# Substitutions in a minibinder against a Pseudomonas DUF7693 protein

The target is a DUF7693 domain-containing protein from Pseudomonas.

Target sequence: MARSGALNTRDIYQRLRNAALGVQHLEVSARHDGGLVDVDIQGWRLTLALDAEGLAHCIHCQAPDGEQAGLEDWQRYGTNPTDLLSLWERTQLEKLLAP

Starting binder sequence: SYKQMIRELKRFLRKNIRLLKKLKYFLKNSAGKSEESVALVERTIPVLKAEIKWLIEEIAINKAKLRRGKHHGNN

Predicted starting complex, target first:
Amino acid sequence: MARSGALNTRDIYQRLRNAALGVQHLEVSARHDGGLVDVDIQGWRLTLALDAEGLAHCIHCQAPDGEQAGLEDWQRYGTNPTDLLSLWERTQLEKLLAP
Amino acid sequence: SYKQMIRELKRFLRKNIRLLKKLKYFLKNSAGKSEESVALVERTIPVLKAEIKWLIEEIAINKAKLRRGKHHGNN
Repeated sequence: MARSGALNTRDIYQRLRNAALGVQHLEVSARHDGGLVDVDIQGWRLTLALDAEGLAHCIHCQAPDGEQAGLEDWQRYGTNPTDLLSLWERTQLEKLLAP
Repeated sequence: SYKQMIRELKRFLRKNIRLLKKLKYFLKNSAGKSEESVALVERTIPVLKAEIKWLIEEIAINKAKLRRGKHHGNN
């Protein structure tokens, strides 16, 4: 199935960028073992993976309208929404994601 | 260059292998975790394994291209 109507990487990156800029509020809804963190950015639900080097992956995202995307949609290197973040944007998000 | 591409692919490969180990650990210690989170991790692992396999294959392709360049175009 062509996922042309599914969430694309740039839409999800834009949510992350807005959170990094402080334009949209990011709320941590759950923290799990292994560095998985569930967040909500004004109705956008994301599961993010952090490792010792910081924010490493987005593994799932659900938009407010119920559309979703995950690793199966970002199978090539450099196509994960977190791969689009600038160093500054990544640093801001890591501050927001810190316990 | 093919050399730079191989370096980048290896970086992503290491990142993905680390994530796979973390997800497997998450499942080993699943007591008290939500059914939704467990389901997400369970469906993510095969996708991540496929991505790791793709990265290994892509590295091999780029290594072969690097070798062909040395044989054909190193004038």

All structures and effects on binding here are computed rather than measured, and each verdict reflects how a predicted interface is judged.

## V47L

V47L, in the binder's second helix, is computed to be unfavorable relative to the starting design, which remains the reference. Val47 rests against target Leu71 and Glu72, whereas the mutant cannot be placed reliably on the target. A longer side chain may fit poorly here.

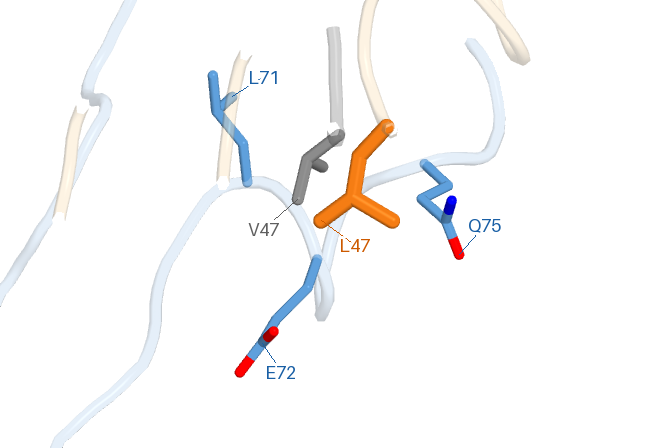
V47L beside target Leu71, Glu72 and Gln75, with the old side chain gray, the new one orange and target residues blue. Dashes in these pictures mark polar contacts in a single prediction; the text goes by what most predictions agree on, which may be fewer bonds.

## K15V

In the first helix, K15V is computed to be strongly unfavorable and is dropped. Lys15 lies against target Ala56 and His57, hydrogen-bonds to the Ala56 backbone and forms a salt bridge with Asp83. Valine lacks both the reach and the charged amine, which probably explains why the mutant yields no trustworthy model of the complex.

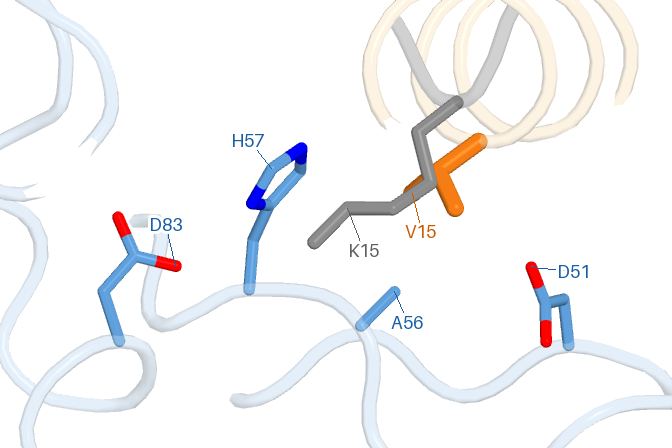
K15V with target Asp51, Ala56, His57 and Asp83.

## L48V

The second-helix substitution L48V is computed to be favorable and becomes the reference. Leu48 sits against target Leu71, which the shorter valine only grazes. Elsewhere, binder Arg18, Lys22 and Tyr25 settle against target Asp51, Gly34 and Asp33, respectively. Binder Lys33 gives up its packing and salt bridge with Asp33, and binder Ser37 its hydrogen bond to target His32. The smaller side chain may let the binder reseat, bringing its first helix closer.

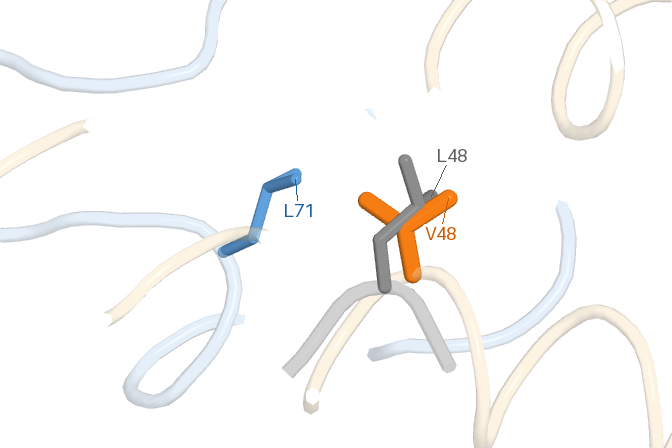
L48V next to target Leu71.

## E51H

E51H is computed to be neutral, so the reference keeps its glutamate. From the second helix, Glu51 contacts target Arg76 and hydrogen-bonds to the backbone of Tyr77. Histidine merely brushes target Leu71, and binder Phe12 loses contact with target Asp83. The contacts do not explain why these losses are tolerated.

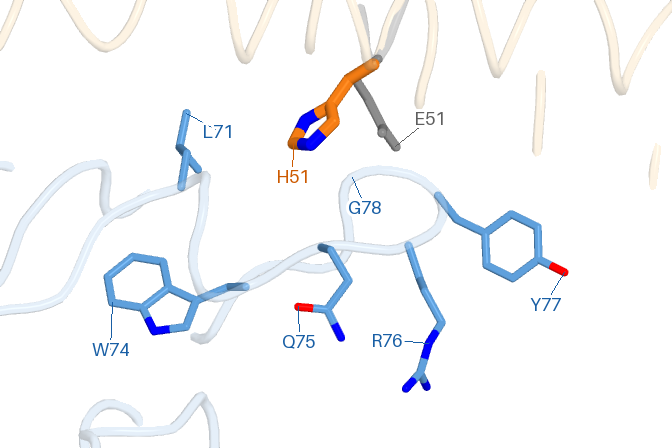
E51H with target Leu71, Gln75, Arg76 and Tyr77.

## L40E

The L40E mutant is computed to be highly unfavorable and is set aside. Leu40, on the second helix, leans on His60 in a target strand; with glutamate, the binder's placement becomes uncertain. The likely cost is putting a carboxylate, which prefers water, where a nonpolar side chain covers the strand.

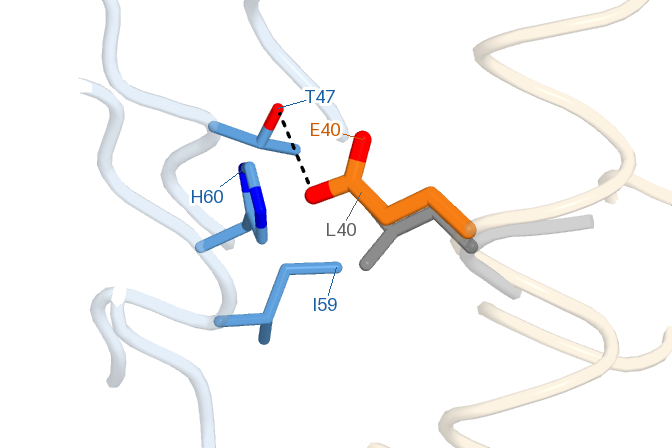
L40E with target Thr47, Ile59 and His60.

## Y25T

For Y25T, the computed effect is negligible, and the reference stands. Tyr25, on the first helix, lies against Asp33 in a target loop. Threonine makes no lasting contact, but binder Lys33 regains its salt bridge to Asp33, perhaps offsetting the loss.

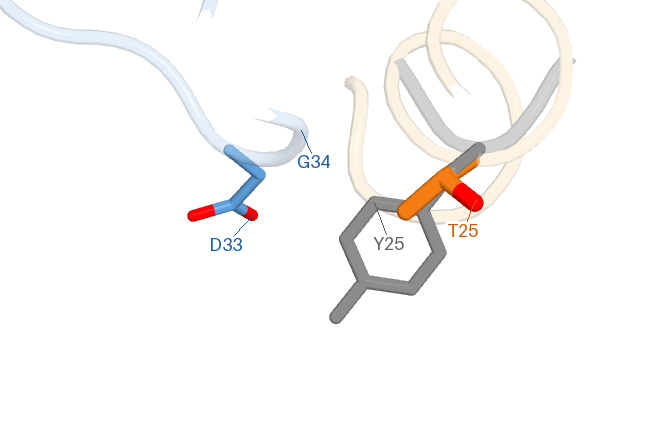
Y25T near target Asp33 and Gly34.

## R43K

R43K, on the second helix, is computed to be neutral and is not retained. Arginine and lysine both form a salt bridge with target Glu72, so the shape of the charged group seems to matter little.

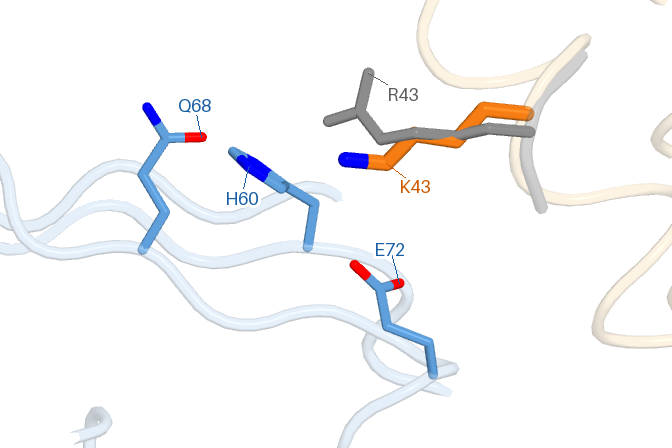
R43K with target His60, Gln68 and Glu72.

## K33E

The charge reversal K33E is computed to be favorable, and this mutant is the new reference. Lys33, in the loop between the binder's helices, makes only glancing contact with target His32 and Asp33. Glutamate lies against His32 and hydrogen-bonds to it. A carboxylate is a good acceptor for a histidine NH, which plausibly accounts for the gain.

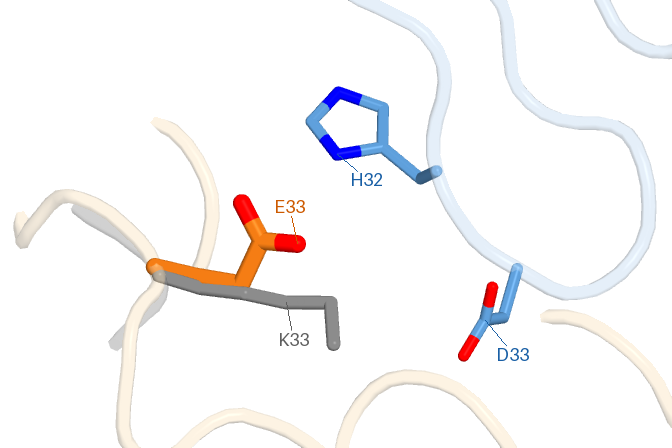
K33E beside target His32 and Asp33.

## E33D

Shortening that side chain with E33D is computed to be unfavorable, so Glu33 stays. Aspartate keeps the hydrogen bond to target His32 but loses the packing, and binder Lys22 loses its hydrogen bonds to the backbone of target Gly34 and Leu50. With the charge unchanged, glutamate's extra methylene appears to matter, perhaps by reaching His32 without disturbing the first helix.

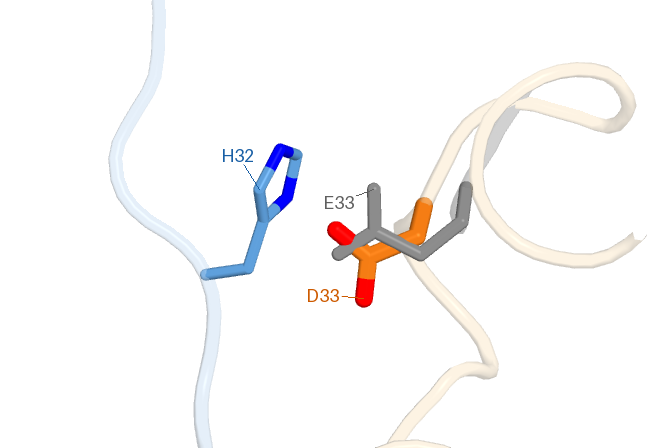
E33D next to target His32.

## L19F

L19F is computed to be strongly unfavorable and is not carried forward. Leu19, on the first helix, meets target His57 and Ile59. Phenylalanine keeps these contacts and also reaches target Leu36 and Ala49. However, binder Arg18 and Thr44 lose their packing against target Asp51 and Leu71, respectively, and binder Lys22 loses its hydrogen bond to target Gly34. The ring probably acts as a wedge, gaining local contact at the expense of the wider fit.

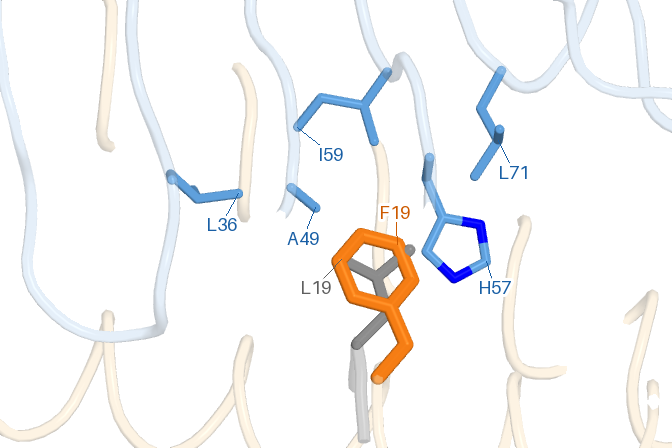
L19F among target Leu36, Ala49, His57, Ile59 and Leu71.

## V47M

The computed effect of V47M is very unfavorable, and the reference keeps valine. Val47 contacts both Leu71 and Glu72 on a target helix, while methionine holds only Glu72. Binder Phe12 also comes away from target Asp83. Taken with V47L, this suggests that the spot suits a short, beta-branched side chain better than a longer hydrophobic one.

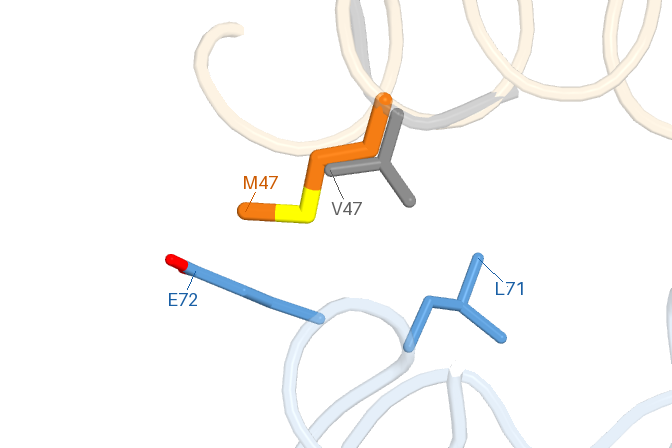
V47M with target Leu71 and Glu72.

## K22I

On the first helix, K22I is computed to be favorable and joins the reference. Lys22 hydrogen-bonds to the backbone of target Gly34 and Leu50 and lies against Gly34 and Asp51. Isoleucine gives up the hydrogen bonds but keeps the packing and extends it to target Gly35 and Leu36. A nonpolar fit over the glycines and leucine seems to be worth more than polar bonds that must compete with water.

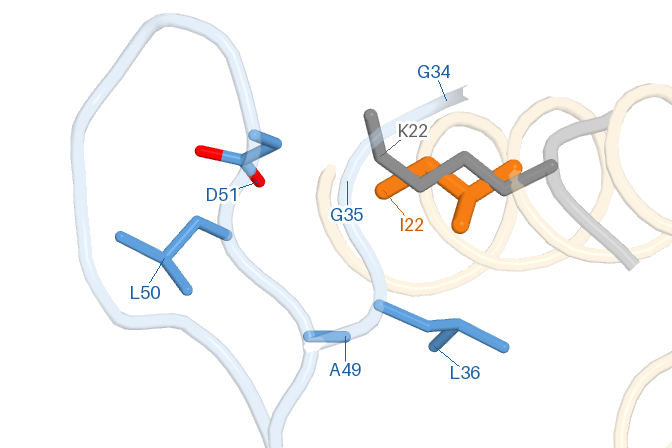
K22I with target Gly34, Gly35, Leu36, Leu50 and Asp51.

## F26I

F26I is computed to make little difference, leaving the reference as it is. Phe26, on the first helix, spans target His32 and Leu36, whereas isoleucine reaches only Leu36. Binder Leu23 also loses contact with Leu36, and binder Arg18 its salt bridge to target Glu53. Some hydrophobic cover on Leu36 may be enough, though the contacts do not fully explain the tolerance.

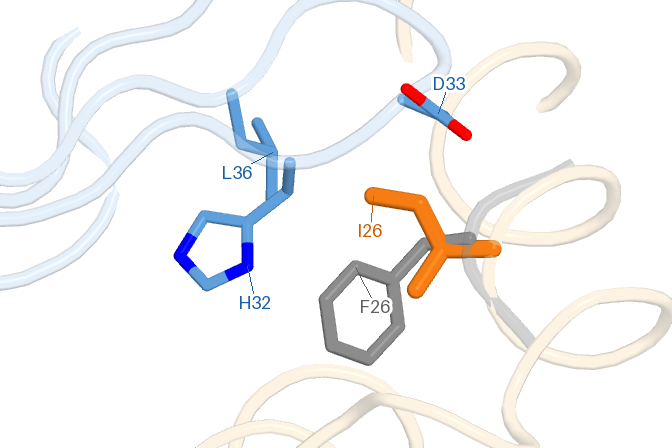
F26I near target His32, Asp33 and Leu36.

## Y25H

The Y25H mutant is computed to be neutral, and tyrosine is kept. Both rings rest on target Asp33 and Gly34. Since threonine is also tolerated in an earlier background, this position probably contributes little.

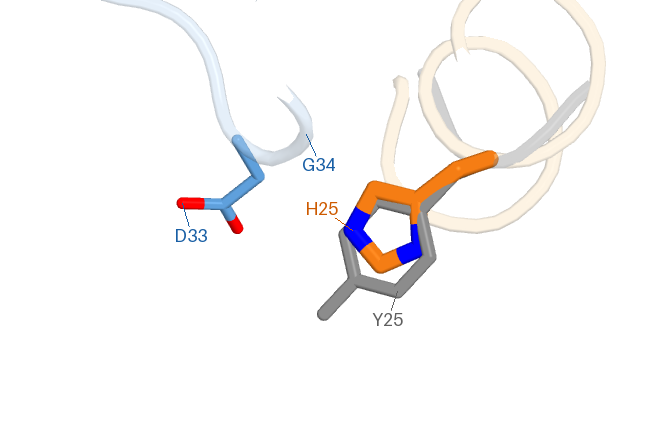
Y25H beside target Asp33 and Gly34.

## E36R

E36R leaves computed binding essentially unchanged and is not adopted. Glu36, on the second helix, only skims target Arg45 in the reference, and arginine finds no consistent partner. The side chain is presumably exposed enough to carry either charge.

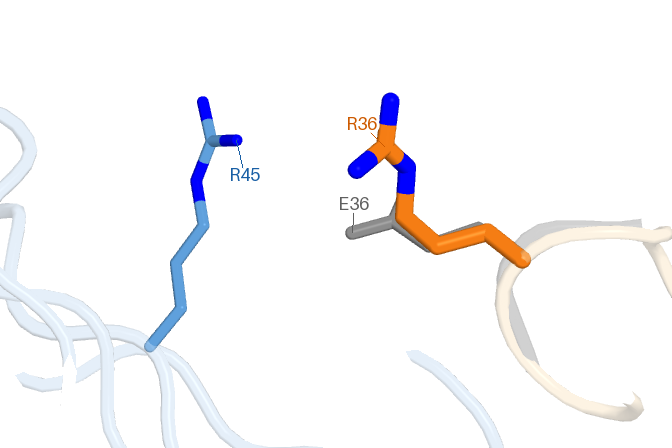
E36R near target Arg45.

## K15F

K15F is computed to be strongly unfavorable, so Lys15 remains. Phenylalanine still lies against target Ala56 and His57 but cannot make the backbone hydrogen bond to Ala56 or the salt bridge to Asp83. Binder Arg18 trades packing against target Asp51 for a hydrogen bond to the Gly54 backbone. Binder Ile22 gains contact with target Ala49 and Leu50, while binder Leu19 loses target His57. As with K15V, the missing amine is the likeliest cause of the penalty.

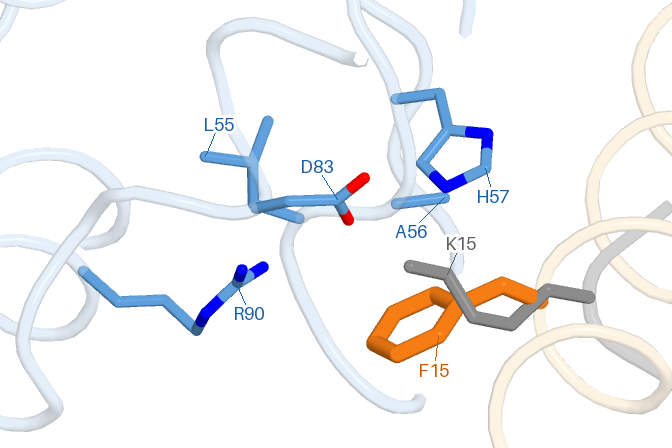
K15F with target Leu55, Ala56, His57, Asp83 and Arg90.

## L48V, K33E and K22I together

The best design in the series carries L48V, K33E and K22I. It is computed to be far more favorable than the starting design, and its interface is predicted with confidence.

Final binder sequence: SYKQMIRELKRFLRKNIRLLKILKYFLKNSAGESEESVALVERTIPVVKAEIKWLIEEIAINKAKLRRGKHHGNN

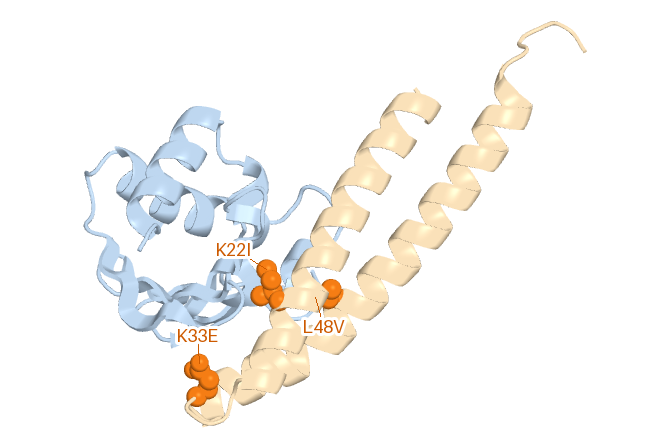
The whole final complex, with the target pale blue, the binder pale orange and the L48V, K33E and K22I side chains as orange spheres.

The predictions favor a binder that combines a few specific polar contacts with closely sized aliphatic side chains. The main polar anchor appears to be Lys15, which engages target Asp83 and the Ala56 backbone. In the binder's loop, Glu33 suits target His32 better than lysine or aspartate does. The preferred nonpolar residues are leucines at binder positions 19 and 40 against the target strands, isoleucine at 22 over target Gly34 to Leu36, and compact valines at 47 and 48 near target Leu71. Binder positions 25, 26, 36, 43 and 51 tolerate the substitutions tried.

The predictions argue against a hydrophobic replacement for Lys15, an acid at position 40 and extra bulk at 19 or 47, even when the larger side chain touches more of the target.